The target is a polymerase nucleotidyl transferase domain-containing protein from the Terrabacteria group.

Target sequence: MLAVAEIADGVKEVAADYPVERIELFGSYAQNRATDNSDVDLLVEFTSLAVSLLTLSSLRRNLENRLGVSVDLVHLPLPEGSFLDVGETVMLYER

Starting nanobody, numbered sequentially along its chain: QVQLQESGGGLVQAGGSLRLSCAASGRTSSIKIMGWFRQAPGKEREFVAAITWDRGKTKYVDSVKGRFTISRDNSKNTVYLEMNSLKPEDTAVYYCGALLSYSYSNPYRTDGWYWGQGTQVTVSS

In silico complex, binder last:
Amino acid sequence: MLAVAEIADGVKEVAADYPVERIELFGSYAQNRATDNSDVDLLVEFTSLAVSLLTLSSLRRNLENRLGVSVDLVHLPLPEGSFLDVGETVMLYER
Amino acid sequence: QVQLQESGGGLVQAGGSLRLSCAASGRTSSIKIMGWFRQAPGKEREFVAAITWDRGKTKYVDSVKGRFTISRDNSKNTVYLEMNSLKPEDTAVYYCGALLSYSYSNPYRTDGWYWGQGTQVTVSS
Repeated sequence: MLAVAEIADGVKEVAADYPVERIELFGSYAQNRATDNSDVDLLVEFTSLAVSLLTLSSLRRNLENRLGVSVDLVHLPLPEGSFLDVGETVMLYER
Repeated sequence: QVQLQESGGGLVQAGGSLRLSCAASGRTSSIKIMGWFRQAPGKEREFVAAITWDRGKTKYVDSVKGRFTISRDNSKNTVYLEMNSLKPEDTAVYYCGALLSYSYSNPYRTDGWYWGQGTQVTVSS
């Protein structure tokens, strides 16, 4: 199980190679309820609304490799009707 | 992988009630959302209700608001659908679904969901 500071360090390292505006942590890690089986849940906003699925997949994969845990990467803005229930977030990276 | 098993379907008269259950097993720690969809003969599977696993936020299709209630028991990895004031148009196979990623969390999409085998609900007039 990672500390939030470790997640922030990894996110900052990986995000520098992508056109990322910001990344926020949410879910169990943000609420201090994570277990060894918990995913790292991240919201990402890019500098452009037009981002490829390859870029999203590459970013998620590189984050997983750097952090050593499963990552659920949610691309902002959310589509209308999204079920997403974010709650409180922690800002990890901002341009 | 996640396996889902529904129960509680059956035959009921219009105005009656049923309670559906769906137990999840396997990789349940990754579950983000559970919900119910339904499919009437000759129609596409449609969204009925969903609940977020962490915070319990609910969403319903308009046609069931006020009549159906979704709930969950995280300790049992189980979601429930209490169906009241049932109408003949509620007749369908009801499928339990689970999402392991918020990226697919859209009521108008069925891709990305894990599904149970379905349970028949029949409402007679």

All structures and effects described here come from computation, not from laboratory measurement.

The first design mutates the nanobody from I to F at position 33, D to L at 54, R to W at 55 and L to A at 99. The modelled interaction gets much stronger, making this the current lead. In CDR2, D54 gives up a hydrogen bond to target Q31 and a salt bridge to R33, while L54 lies against target G27, S28 and R33, with a backbone hydrogen bond to R33. Position 55 trades a salt bridge with target D85 for packing on L84. F33 keeps the contact with target F83, and position 99 has no lasting contact either way. Nonpolar packing may suit this surface better than charge pairs, though no single mutation can be credited.

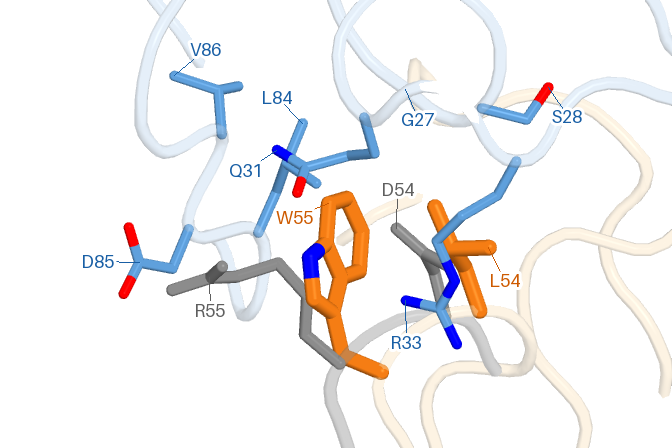
R to W at 55 and D to L at 54 near target R33, L84 and D85, with old side chains gray, new ones orange and target residues blue. Each close-up shows one of several predicted models, with close polar atoms joined by dashes; the text counts only contacts that most of the models share.

Next come L to Q at position 54, K to F at 57, T to F at 58 and N to Y at 106. Together they greatly weaken the modelled interaction. In the lead, L54 rests on target G27 and S28, K57 on F83, and N106 hydrogen-bonds to the target's E80 backbone. The variant cannot be placed reliably, so which contacts fail is unknown.

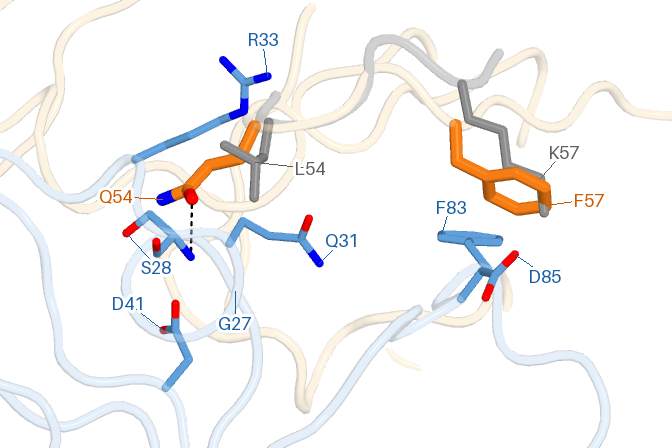
L to Q at 54 and K to F at 57, with target S28, R33 and F83.

With T to L at position 52 and L to M at 54, the modelled interaction gets stronger, and both mutations carry forward. M54 retains the packing of L54 and adds target Q31, but loses the backbone hydrogen bond. T52 sat against target F83, whereas L52 only grazes F83, L84 and D85, so the contacts do not clearly explain the gain.

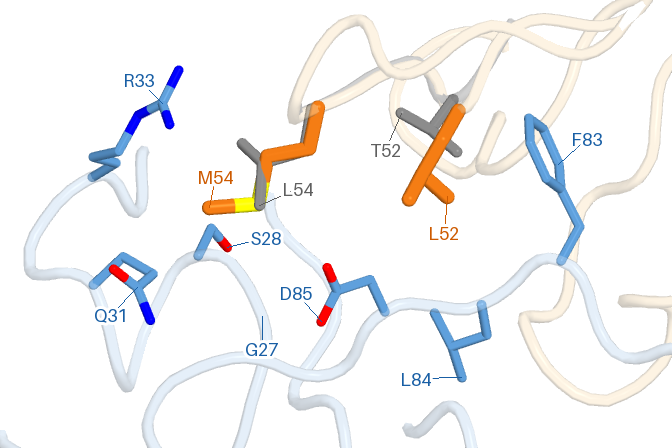
L to M at 54 and T to L at 52, with target Q31, R33 and F83.

Changing I to F at position 51 and Y to H at 102 makes the modelled interaction far weaker. No dependable complex emerges. In the lead, I51 hardly reaches the target, but Y102 in CDR3 packs against target F26, D41 and L84. A smaller, more polar ring may fill that site poorly.

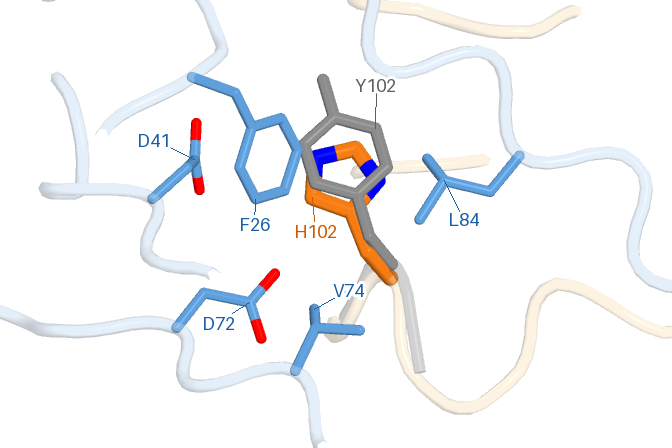
Y to H at 102, with target F26, D41 and L84.

Another design pairs S to R at position 30 with L to I at 52, and the modelled interaction weakens sharply. R30 turns a hydrogen bond with target D39 into a salt bridge, and I52 meets target L84 and D85. However, binder S29 loses its hold on target N37, and binder K32 its packing on D72. Disturbing these CDR1 neighbours may outweigh the new contacts.

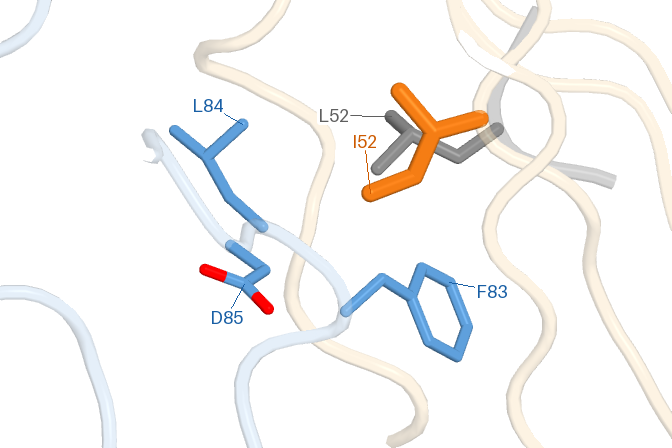
L to I at 52, with target F83, L84 and D85.

Mutating L to T at position 52, M to L at 54, W to N at 55 and S to L at 105 gives a much weaker modelled interaction. Its geometry is uncertain, but N55 offers less packing surface than W55, and L105 lacks a hydroxyl for the hydrogen bond that S105 makes to target S82.

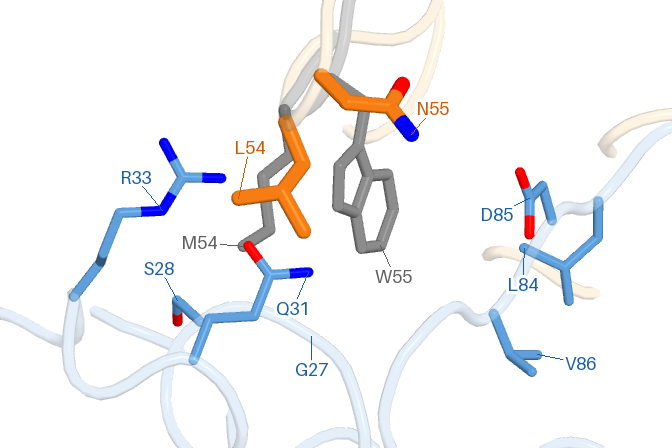
M to L at 54 and W to N at 55, with target G27, R33 and V86.

The following design combines M to L at position 54 with S to R at 103. The modelled interaction strengthens, and this becomes the current lead. L54 drops target Q31 and regains its backbone hydrogen bond to R33, while R103, like S103, only skims the target. Binder L52 now packs against target F83, and W55 against V86. Since each swap between L and M comes with another mutation, neither is shown to be better at 54.

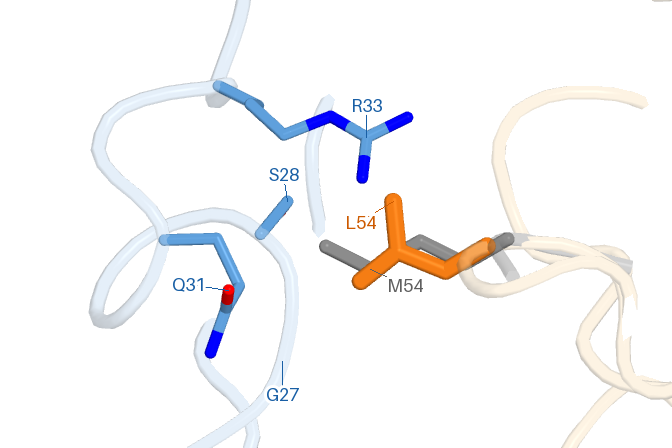
M to L at 54, with target G27, S28, Q31 and R33.

F to P at position 33, W to R at 53, S to F at 101 and S to I at 105 leave the modelled interaction far weaker, with no trustworthy pose. The design removes the ring lying on target F83 and L84 and the hydroxyls bonding to target D72 and S82, any of which could matter. Binder W53 has no consistent contact to lose.

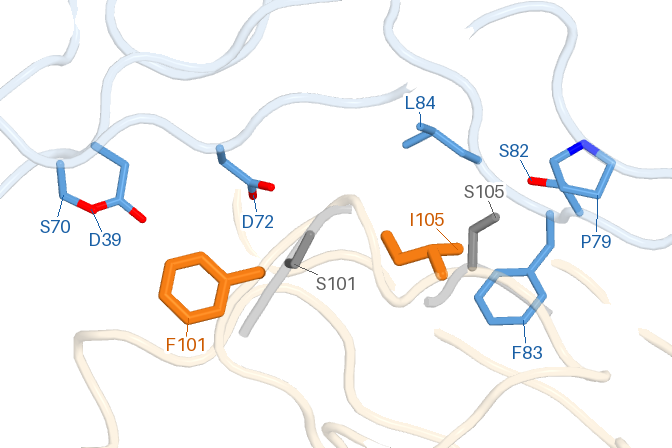
S to I at 105 and S to F at 101, with target D72, S82 and F83.

When S to F at position 101 joins S to Y at 105, the modelled interaction again gets much weaker. F101 lies against target D72 instead of hydrogen-bonding to it. Y105 reaches target L78, P79 and L84 but loses the bonds to S82 and the F83 backbone. CDR1 also loses bonds to target S70 and N37. Extra packing and a new salt bridge from binder R103 to D72 apparently cannot compensate.

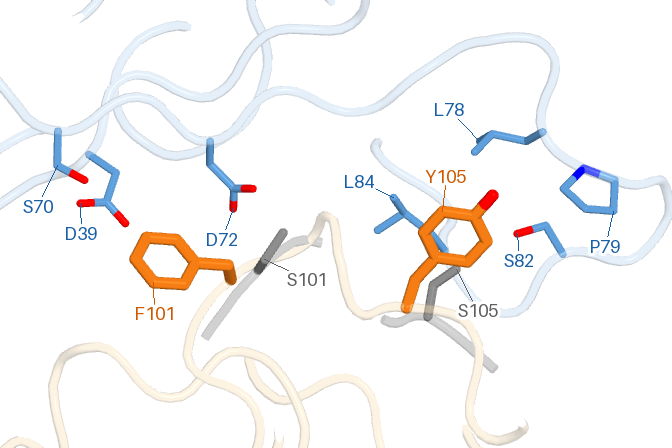
S to Y at 105 and S to F at 101, with target D72, P79 and S82.

The next mutations are F to P at position 33, L to S at 54, S to P at 105 and Y to N at 108. A large weakening of the modelled interaction follows, and the pose is unresolved. Binder Y108 makes no stable contact, but F33 and L54 both supply packing. Proline also has no backbone NH, which could upset the pairing between position 105 and target F83.

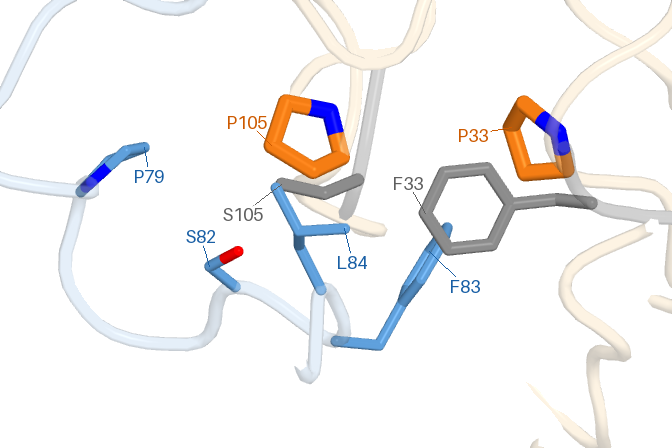
S to P at 105 and F to P at 33, with target S82, F83 and L84.

With R to Q at position 27 and L to N at 54, the modelled interaction becomes far weaker. Binder R27 had a salt bridge to target D39 and a hydrogen bond to S70, while L54 covered target G27, S28 and R33. Neither replacement keeps a steady contact, plausibly because Q27 lacks the charge and N54 the nonpolar surface.

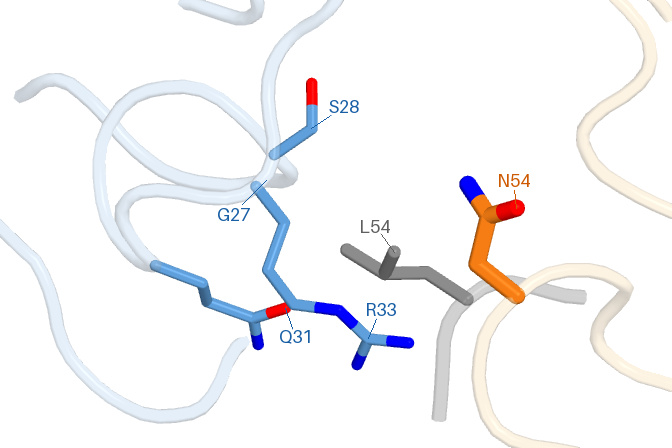
L to N at 54, with target G27, S28 and R33.

Combining L to Y at position 54, T to I at 58, S to T at 101 and S to G at 105 weakens the modelled interaction greatly. Three of these positions engage the target in the lead, at R33, D72 and S82 among others. Without a credible structure, the cause stays open.

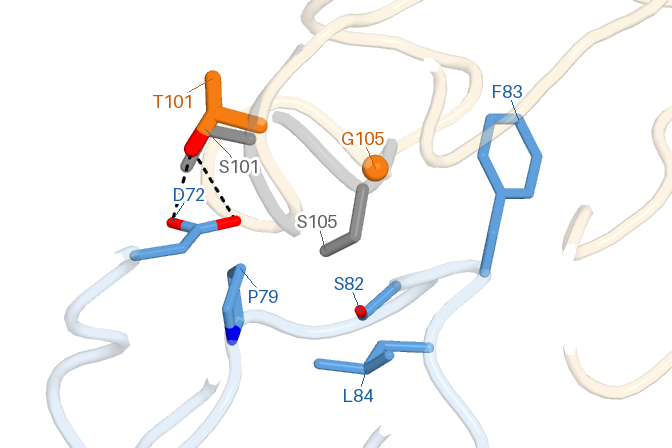
S to G at 105 and S to T at 101, with target D72, S82 and F83.

I to A at position 51 and L to W at 54 yield a much weaker modelled interaction. Position 51 still just brushes target F83. W54 loses the packing of L54 and scarcely reaches target R33, while binder F33 and L52 lose contact with L84 and F83, respectively. The site around position 54 seems to select for size and shape as well as hydrophobicity.

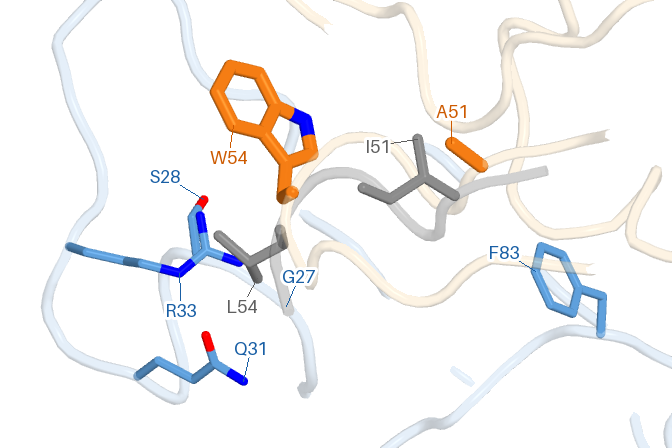
L to W at 54 and I to A at 51, with target S28, R33 and F83.

Another design carries K to Q at position 32, L to S at 52, W to G at 55 and S to I at 105. Its modelled interaction is far weaker, and no convincing pose is found. Neutral Q32 cannot reproduce the salt bridges to target D39 and D41, and the CDR2 mutations strip away side chains that covered target F83, L84, G27 and V86.

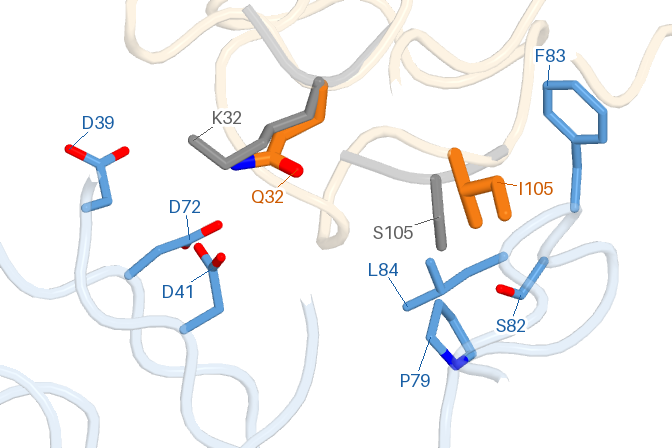
S to I at 105 and K to Q at 32, overlaid on the lead's pose, with target D39, D41 and S82.

After T to D at position 58 and S to Q at 105, the modelled interaction gets weaker. Position 58 stays marginal. Q105 keeps the backbone bond with target F83 and packs against P79, S82 and L84, but the hydrogen bond to S82 disappears. Binder N106 also lets go of target E80 and G81, suggesting that the longer side chain shifts the loop.

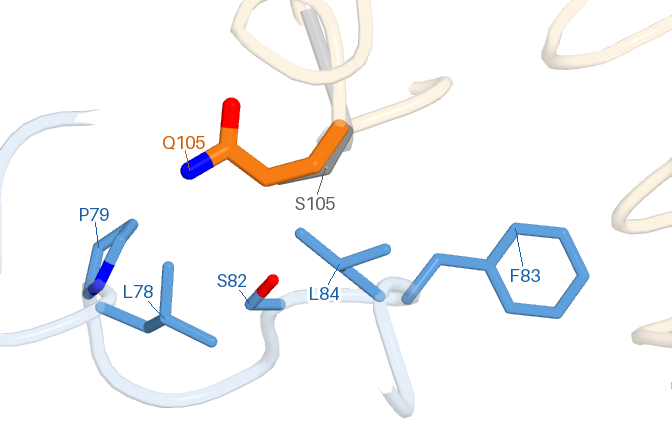
S to Q at 105, with target P79, S82, F83 and L84.

Pairing T to A at position 58 with S to G at 105 makes the modelled interaction much weaker. A58 remains peripheral. G105 preserves the backbone bond to target F83 but has no side chain to offer S82, and binder N106 again loses target E80 and G81. Backbone pairing alone appears insufficient here.

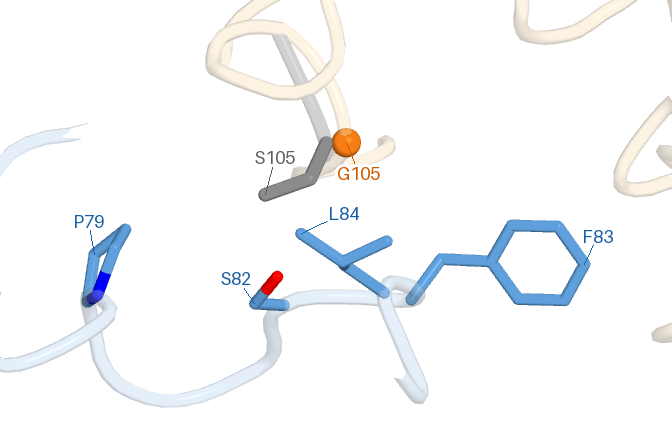
S to G at 105, with target S82 and F83.

The best design overall is the lead formed by M to L at position 54 and S to R at 103. It differs from the start by F33, L52, L54, W55, A99 and R103, and its modelled interaction is much stronger, with a confidently predicted interface.

Final sequence: QVQLQESGGGLVQAGGSLRLSCAASGRTSSIKFMGWFRQAPGKEREFVAAILWLWGKTKYVDSVKGRFTISRDNSKNTVYLEMNSLKPEDTAVYYCGAALSYRYSNPYRTDGWYWGQGTQVTVSS

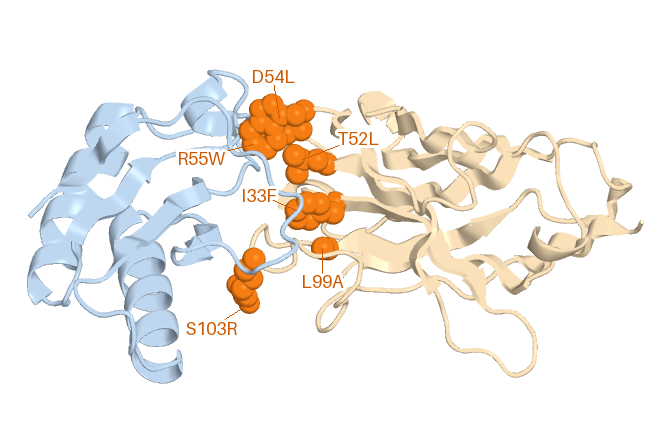
The final complex, with the target pale blue, the binder pale orange and side chains that differ from the start as orange spheres.

For this target, the predictions favor nonpolar cover over its F83 and L84, supplied by binder F33 and L52, with A50, K57, K59 and P107 also surrounding F83. They favor a medium-sized hydrophobic residue, L or M, at binder position 54, beside W55, which reaches target G27 and V86. The target's acidic D39 and D41 are best met by positive side chains, with binder K32 pairing with both and R27 with D39. In CDR3, the preferred designs keep aromatic Y102 against target F26, the small hydroxyl residues S101 and S105 bonded to target D72 and S82, and N106 bonded to the E80 backbone.

The predictions disfavor polar or aromatic residues at binder position 54, neutralizing R27 or K32, and replacing S101, Y102 or S105. Because every design changes several residues at once, these preferences are inferences, best supported at the repeatedly varied positions 54 and 105.